Mutational analysis of a nanobody against a histidine phosphatase family protein

The nanobody covered a largely helical surface of its target, a histidine phosphatase family protein, together with adjoining loops and a short stretch of strand.

The target sequence, which may represent a single domain, was: MQQNTQRLILMRHAKAEPAGSAADEIRPLALKGRRQATAAAGMLNELEIVPDTIWCSTALRTKQTLELVNGKLDNPAPVEFRSELYIARVRDLLTMIQELDGVSTLLIVGHEPVMSATAAYLASEQSDQGAYYQARIGVPTASFMVLESQLPWAQWDGKAVDLQMLARPEVQ

The starting nanobody was: QVQLVESGGGLVQPRGSLRLSCAASGFTGRIFFMSWYRQAPGKEREMVSTILFLIGEKNYSDSVKGRFTISRDNAKNTVYLHMNSLKPEDTAVYYCNAYTDSKDPWGQGTQVTVSS

Predicted structure:
């Protein structure tokens, strides 16, 4: 049992259908994206990551990613839909994270570039170097980054958090 | 074998209504979501509406929002598309799609024609 560890998982939504005549917010997952989300859930289960709460953007592609991920987690978590996540910048997301109370493990399903950029911003010098480098340039769809710290959420800020790993579901 | 059977299409006058049904059978495990797509002649397939089974969220394309309603009957693993205030632009083959634990099948489609 981990105690006094705050854990943040930042996940980019899975692959969506290409842009077309439909509005961006309702672009659904592509077939490959459905399989990516399923694989990401399996990876979370193998890592024994158990969110207390999940935040999800209001875009359909994030909701479908969440549906598959949370539906296949061994221990599903309560979900909060946050419209701010659809347009959030790093500072917006940091403010939301810093206001957390009563949560030990948070999973966020959101968008690029803010997912990877936030992970890179928070990453301390003790972070995994490969994960840090990848986060600085962007991450593939359905990738997730695991960040940990003993610091209370209010103190999460630049270079203060250990970016432990970046996971990428490999599907066809 | 996982099967999706659509029904309820037909010819209808402008401003009329139709209800499409899509019944799912033969799957193992859960259905995560079911969606309606449509394809008019010479056009690309487009998503019309989707319902997420675990979350319960319903989504609509802008072109049908306020006129179409998606609903489901859990006991029958069936989703409905209630189409009101139909326009000639709604003329298309309507396809049902599901994502389940085992497969992500498509139905064969049902024609909806709104007279000009």
């Amino acid at each position: 049992m981990q105690q006094n560890t705050q854990r943040l998982i930042l996940m980019r939504h899975a692959k969506a259908e290409p842009a077309g005549s439909a509005a961006d917010e309702i672009r659904p997952l592509a077939l490959k994206g459905r399989r990516q989300a399923t694989a990401a859930a399996g990876m979370l289960n193998e890592l024994e990551i158990v969110p207390d709460t999940i935040w999800c953007s209001t875009a359909l592609r994030t909701k479908q990613t969440l549906e598959l991920v949370n539906g296949k987690l061994d221990n599903p978590a309560p979900v909060e839909f946050r419209s701010e996540l659809y347009i959030a910048r790093v500072r917006d997301l940091l403010t939301m994270i810093q206001e957390l109370d009563g949560v030990s493990t948070l999973l966020i399903v959101g968008h690029e570039p803010v997912m990877s950029a936030t992970a890179a911003y928070l990453a301390s010098e003790q972070s995994d170097q490969g994960a840090y480098y990848q986060a600085r340039i962007g991450v593939p769809t359905a990738s997730f980054m695991v960040l940990e710290s003993q610091l209370p959420w209010a103190q999460w800020d630049g270079k203060a958090v250990d970016l432990q790993m970046l996971a990428r579901p490999e599907v066809q | 074998q996982v099967q999706l059977v659509e029904s309820g299409g037909g010819l209808v006058q402008p401003r009329g209504s139709l209800r499409l049904s899509c019944a799912a059978s033969g799957f193992t495990g859960r259905i995560f979501f079911m969606s309606w797509y449509r394809q008019a002649p010479g056009k690309e397939r487009e998503m019309v509406s989707t319902i997420l089974f675990l979350i319960g969220e319903k989504n609509y394309s802008d072109s049908v929002k306020g006129r179409f309603t998606i609903s489901r009957d859990n006991a029958k693993n069936t989703v409905y598309l209630h189409m009101n205030s139909l326009k000639p632009e709604d003329t298309a083959v309507y396809y049902c799609n599901a994502y389940t634990d085992s497969k992500d099948p498509w139905g064969q489609g049902t024609q909806v024609t709104v007279s000009s």

All structures and outcomes reflect how a predictive model saw the interface, and none was measured in a laboratory. Residues are numbered sequentially along each chain, without an antibody numbering scheme.

At the outset, the nanobody's CDR1 loop lay against target Gly71 and Lys72, its CDR2 backbone hydrogen-bonded to target Glu67, and CDR3 reached target Arg34 and Lys72. All mutations were in the nanobody. Each variant was built from, and compared with, the best design so far, called the reference.

Leu54Tyr, in CDR2, was computed to be unfavorable. Both residues packed against target Glu67 and hydrogen-bonded to it through the backbone, so the local contacts did not explain the result. Elsewhere, binder Arg30 came near the like charge of target Lys72.

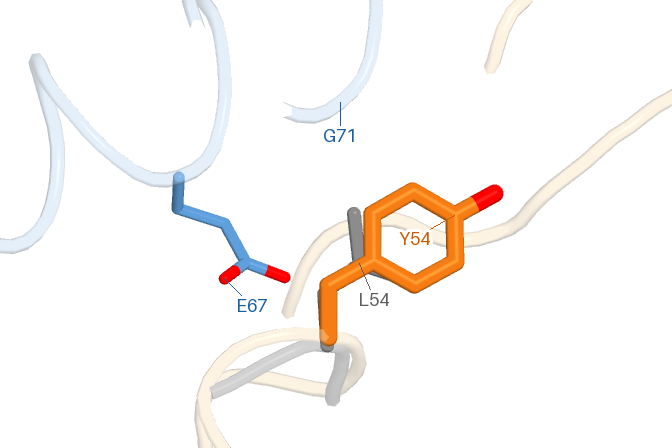
Leu54Tyr beside target Glu67 and Gly71, with the old side chain in gray, the new one in orange and target residues in blue. In every panel, a dashed line is a polar contact in that particular model; some don't hold up in repeat predictions, and the text doesn't count them.

The CDR2 pair Leu54Phe + Asn59Leu was also computed to be unfavorable. Phe54 kept the contacts with target Glu67 and added packing against Gly71, while binder Leu59 rested on target Leu60 as the asparagine had. No lost contact explained the decline, and neither mutation could be singled out.

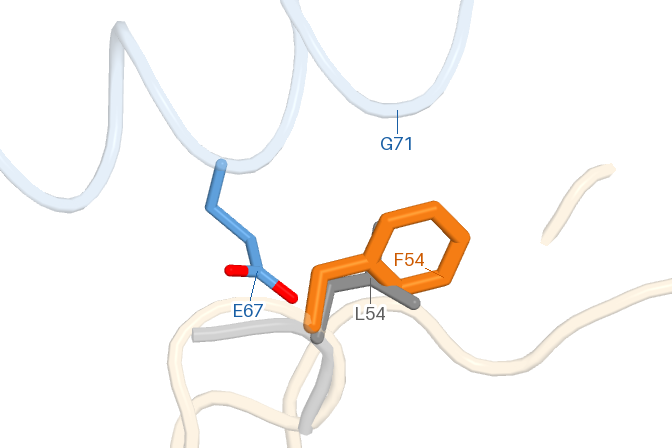
Leu54Phe with target Glu67 and Gly71.

Ile55Leu, in CDR2, was computed to be favorable and became the reference. Like isoleucine, leucine lay against target Leu66, Glu67 and Phe81 and made a backbone hydrogen bond to Glu67. Moving the side-chain branch outward may have suited this largely hydrophobic patch. Binder Leu52 also gained packing against target Glu67. The improvement came although binder Arg30 approached target Lys72, and binder Phe32, Met47 and Tyr99 lost contacts with target Gly71, Pro28 and Thr38, respectively.

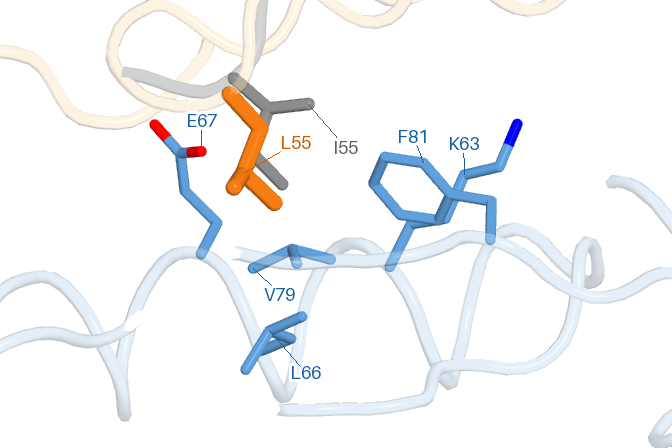
Ile55Leu among target Lys63, Leu66, Glu67, Val79 and Phe81.

In CDR1, Arg30Ile was computed to be strongly unfavorable. Arginine had hydrogen-bonded to the backbone of target Gly71, whereas isoleucine found no lasting partner, and the salt bridge from binder Asp101 to target Lys72 also disappeared. These polar links were apparently worth more than relief from the repulsion between the arginine and that lysine.

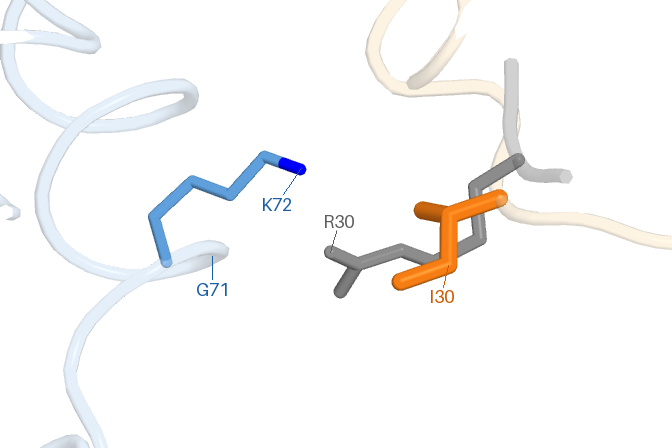
Arg30Ile with target Gly71 and Lys72.

Asn59Tyr, in CDR2, was computed to be strongly unfavorable too. Tyrosine stayed against target Leu60 and hydrogen-bonded to Lys63, and binder Phe32 and Tyr99 regained their contacts with target Gly71 and Thr38. However, binder Thr50 lost its packing against target Leu60. The larger ring may have crowded this region despite the added contacts.

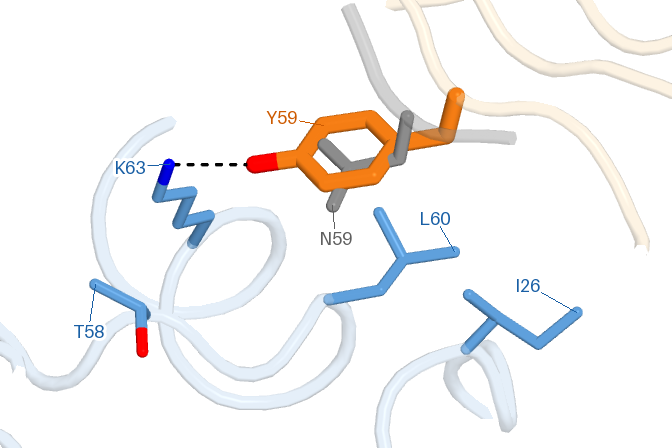
Asn59Tyr near target Ile26, Thr58, Leu60 and Lys63.

For Leu52Ile, also in CDR2, the computed effect was strongly unfavorable. Leucine had packed against target Lys63 and Glu67, but the isoleucine could not be placed reliably. Branching next to the backbone may fit poorly here, although there were no dependable new contacts to support that reading.

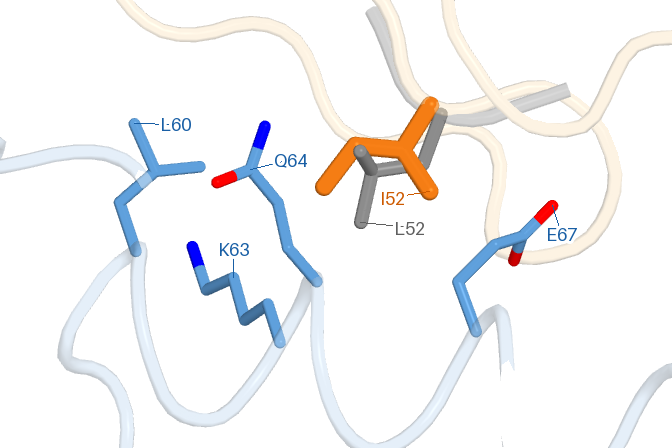
Leu52Ile with target Leu60, Lys63, Gln64 and Glu67.

Asp104Tyr, in CDR3, was computed to be favorable and was carried forward. Aspartate had packed against target Leu31 and formed a salt bridge with Arg34, whereas tyrosine only grazed target Leu29. Meanwhile, binder Met47 regained target Pro28, and binder Leu54 shifted its packing from target Glu67 to Asn70. The tyrosine's own contacts did not account for the gain, which may have reflected a resettling of the wider interface.

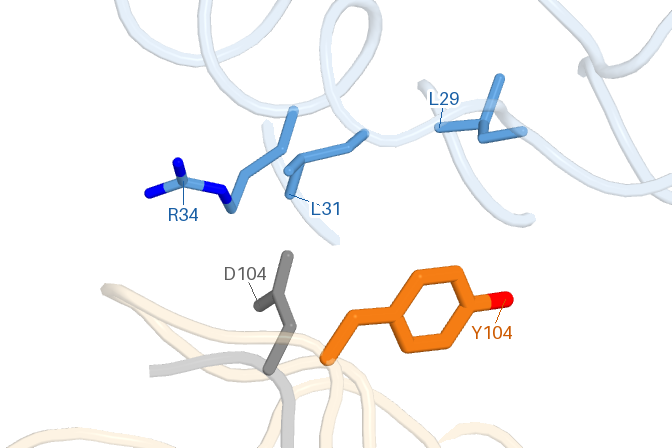
Asp104Tyr near target Leu29, Leu31 and Arg34.

In the same loop, Asp101Pro was computed to be unfavorable. The aspartate's salt bridge with target Lys72 was lost, and proline made no persistent contact in its place. With neither a charge nor a backbone amide hydrogen, proline probably had little to offer this polar site, and it may also have constrained the loop.

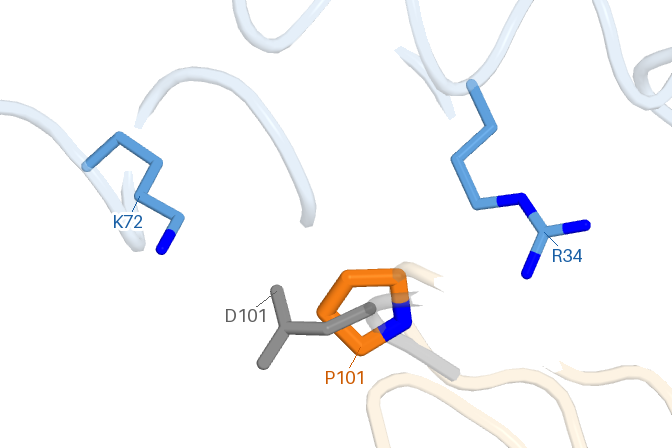
Asp101Pro with target Arg34 and Lys72.

Leu52Ala + Tyr99Phe, spanning CDR2 and CDR3, was computed to be unfavorable. The shorter Ala52 still touched target Glu67 but no longer reached Lys63. Phe99 preserved packing against target Arg34 and Leu68 but, lacking the hydroxyl, lost the hydrogen bonds to the backbone of target Ala30, Leu31 and Arg34. Either loss could have contributed.

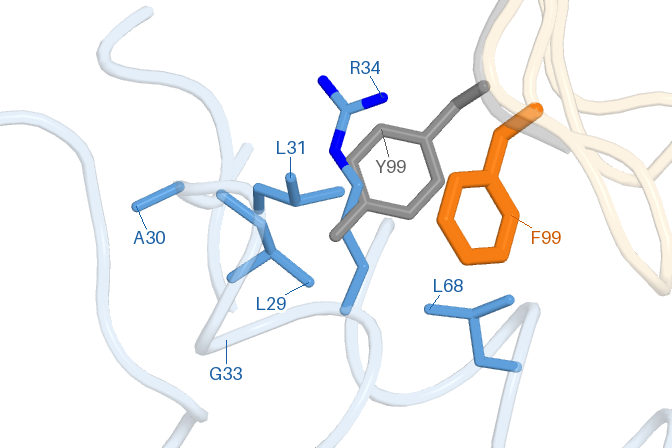
Tyr99Phe near target Ala30, Leu31, Arg34 and Leu68.

Tyr99Lys was computed to be strongly unfavorable. Lysine likewise kept the packing against target Arg34 and Leu68 and gave up the tyrosine's hydrogen bonds to the target backbone. It also placed a positive charge beside Arg34, a plausible reason for the large penalty. New contacts with that arginine from binder Asn97 and Tyr104 did not compensate.

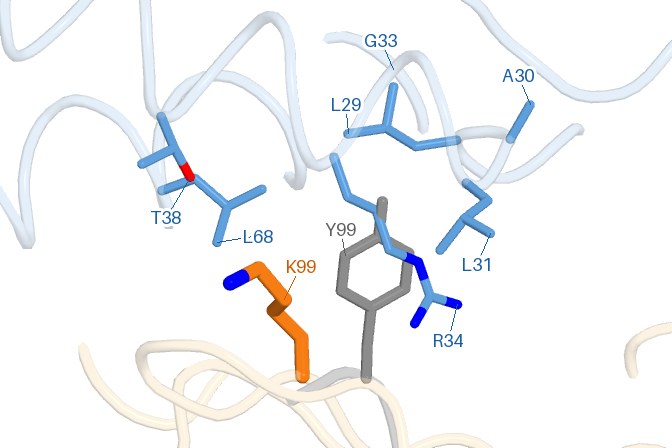
Tyr99Lys among target Ala30, Leu31, Arg34, Thr38 and Leu68.

Phe32Tyr + Tyr99Ser, in CDR1 and CDR3, was computed to be favorable, and both mutations entered the reference. Tyr32 retained packing against target Glu67, Leu68 and Lys72 and added Gly71. Ser99 exchanged the tyrosine's packing and bonds to the target backbone for a hydrogen bond to target Arg34, which also gained a hydrogen bond from binder Asn97 and packing from binder Tyr104. Framework Arg45 formed a salt bridge with target Glu17, while binder Asn59 lost a hydrogen bond to target Lys63. A small, neutral polar residue may have let CDR3 settle around the target arginine, but this variant alone could not divide the credit.

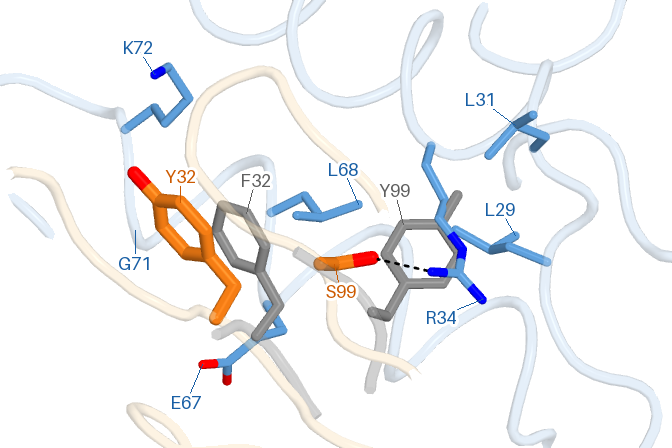
Phe32Tyr + Tyr99Ser with target Arg34, Glu67, Leu68, Gly71 and Lys72.

Tyr32His was computed to be roughly neutral, and the reference was retained. The smaller ring stayed against target Leu68 and Gly71 but lost the packing with Glu67 and Lys72, suggesting that those latter contacts were dispensable at this position.

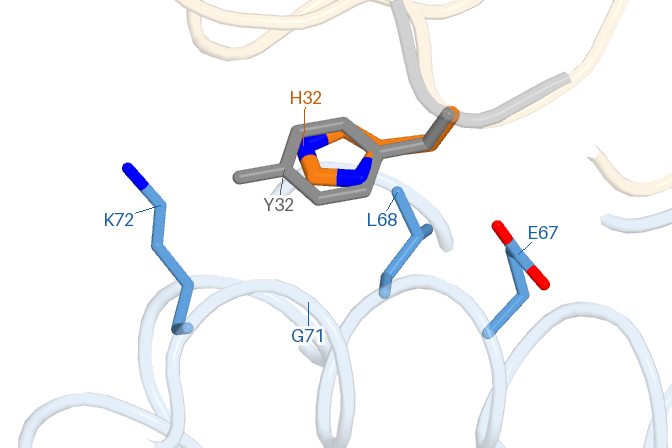
Tyr32His beside target Glu67, Leu68, Gly71 and Lys72.

The reversion Tyr32Phe made little computed difference and was not adopted. Phenylalanine covered the same target residues as tyrosine. Binder Leu54 moved from target Asn70 back to Glu67, and binder Asp101 held target Lys72 through a backbone hydrogen bond instead of a salt bridge. Since the hydroxyl at position 32 was expendable, Tyr99Ser probably supplied most of the earlier pair's benefit.

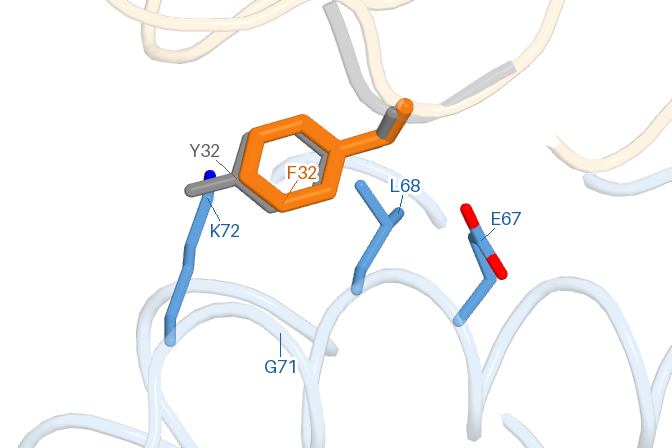
Tyr32Phe beside target Glu67, Leu68, Gly71 and Lys72.

Gly56Arg, in CDR2, was computed to be essentially neutral and left the reference unchanged. Neither residue made sustained contact with the target, which probably explains why so large a change in size and charge was tolerated.

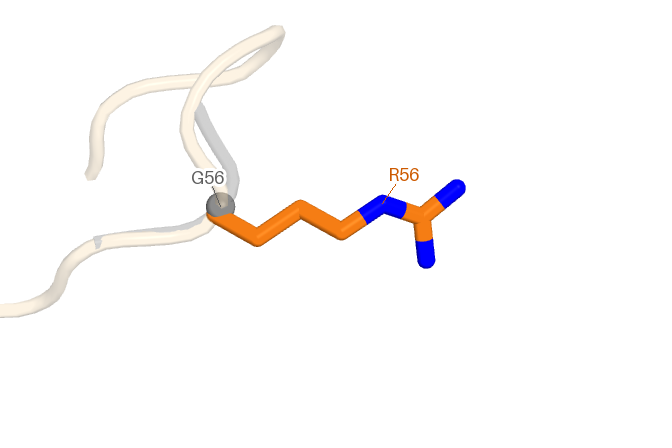
Gly56Arg, with no target residue near enough to be drawn.

With Leu54Trp, the computed outcome was about the same as for the reference, so leucine stayed. The backbone hydrogen bond to target Glu67 persisted, while side-chain packing moved from target Asn70 to Pro76. The larger ring appeared to trade one peripheral contact for another.

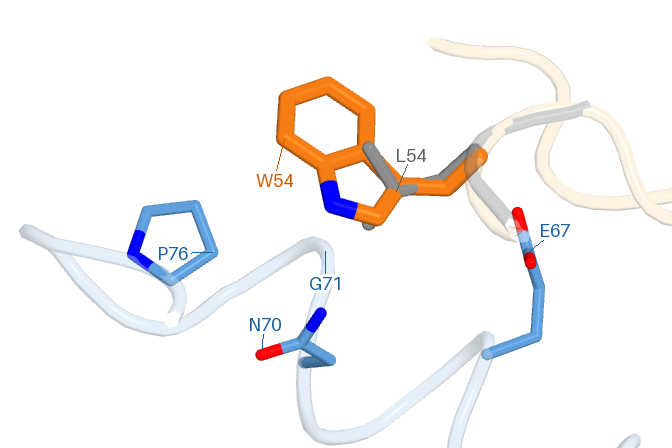
Leu54Trp near target Glu67, Asn70, Gly71 and Pro76.

Gly29Ser + Lys58Thr, in CDR1 and CDR2, was computed to be about neutral and was not kept. Neither position engaged the target consistently before or after mutation. The salt bridge between binder Arg45 and target Glu17 was lost without evident cost, suggesting that it contributed little.

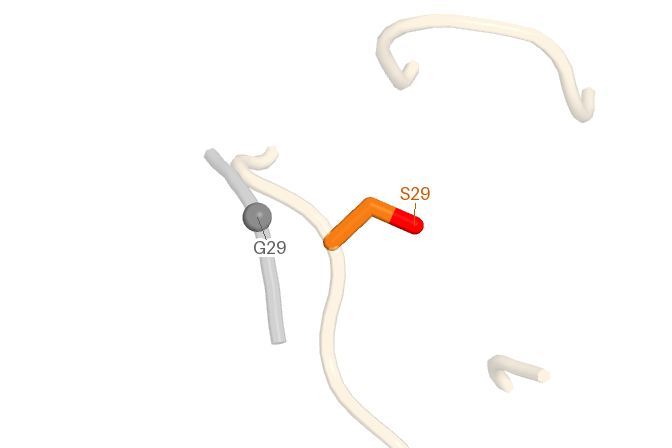
Gly29Ser, with no target residue within drawing distance.

Thr50Arg, in CDR2, was computed to be strongly unfavorable. Threonine had only brushed target Leu60 and Gln64, and no reliable placement emerged with arginine. A long, positive side chain may have lacked room there, but the uncertain structure left the cause unresolved.

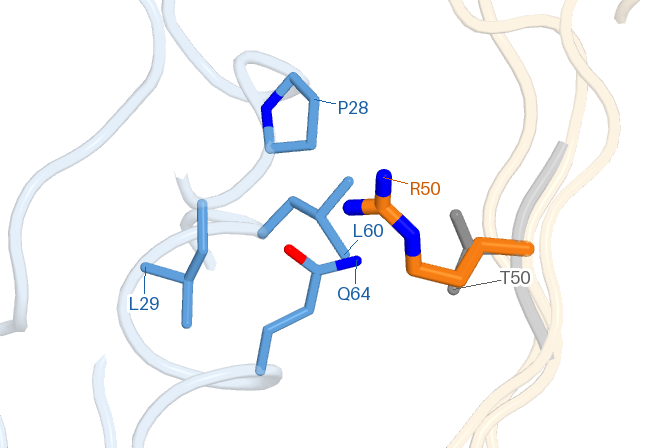
Thr50Arg, laid onto the earlier design's pose, with target Pro28, Leu29, Leu60 and Gln64.

Phe53Gly, in CDR2, was computed to be strongly unfavorable. The backbone hydrogen bond to target Glu67 survived, but binder Leu52 and Leu54 lost their packing against target Lys63 and Asn70, respectively, and binder Arg45 lost its salt bridge to target Glu17. The phenylalanine may therefore have supported the shape of the loop, which flexible glycine could not maintain.

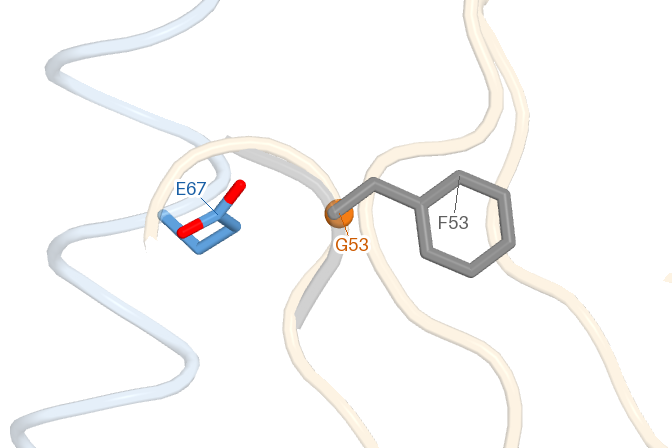
Phe53Gly with target Glu67.

The best design overall carried Phe32Tyr + Ile55Leu + Tyr99Ser + Asp104Tyr. It was computed to be far more favorable than the starting nanobody, and its interface was predicted with confidence.

Its sequence was: QVQLVESGGGLVQPRGSLRLSCAASGFTGRIYFMSWYRQAPGKEREMVSTILFLLGEKNYSDSVKGRFTISRDNAKNTVYLHMNSLKPEDTAVYYCNASTDSKYPWGQGTQVTVSS

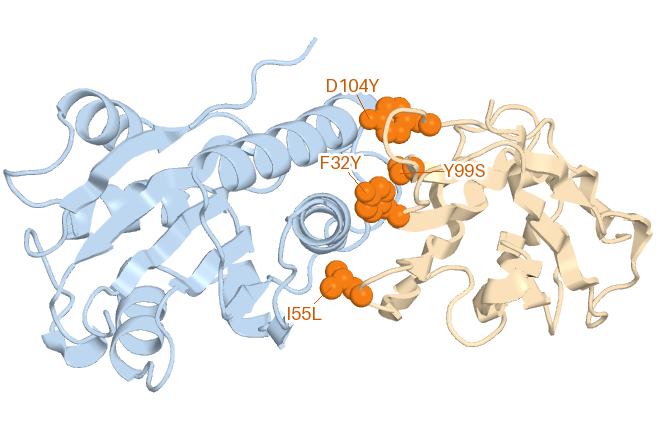
The whole final complex, with the target in pale blue, the binder in pale orange and side chains that differ from the start as orange spheres.

Taken together, the predictions favored a binder whose CDR2 backbone at positions 53 to 55 hydrogen-bonded to target Glu67. Around that anchor they favored Leu55 against target Leu66, Val79 and Phe81, Leu52 against target Lys63 and Glu67, and Phe53 as a probable support for the loop. Binder Glu57 paired with target Lys63, and binder Phe33 packed against target Arg34, Gln64 and Leu68, although neither binder position was varied.

Near target Gly71 and Lys72, the preferred binder residues were Arg30 as a hydrogen-bond donor, Asp101 as a polar partner, and a ring at position 32, where tyrosine, phenylalanine and histidine served about equally. Around target Arg34, the predictions favored a small polar Ser99 and an aromatic Tyr104, which in the final design lay against target Leu31, Arg34 and Arg35. They argued against positive side chains at binder positions 50 and 99, isoleucine at 30 or 52, glycine at 53, tyrosine at 59 and proline at 101, and showed no advantage for aromatic residues at 54.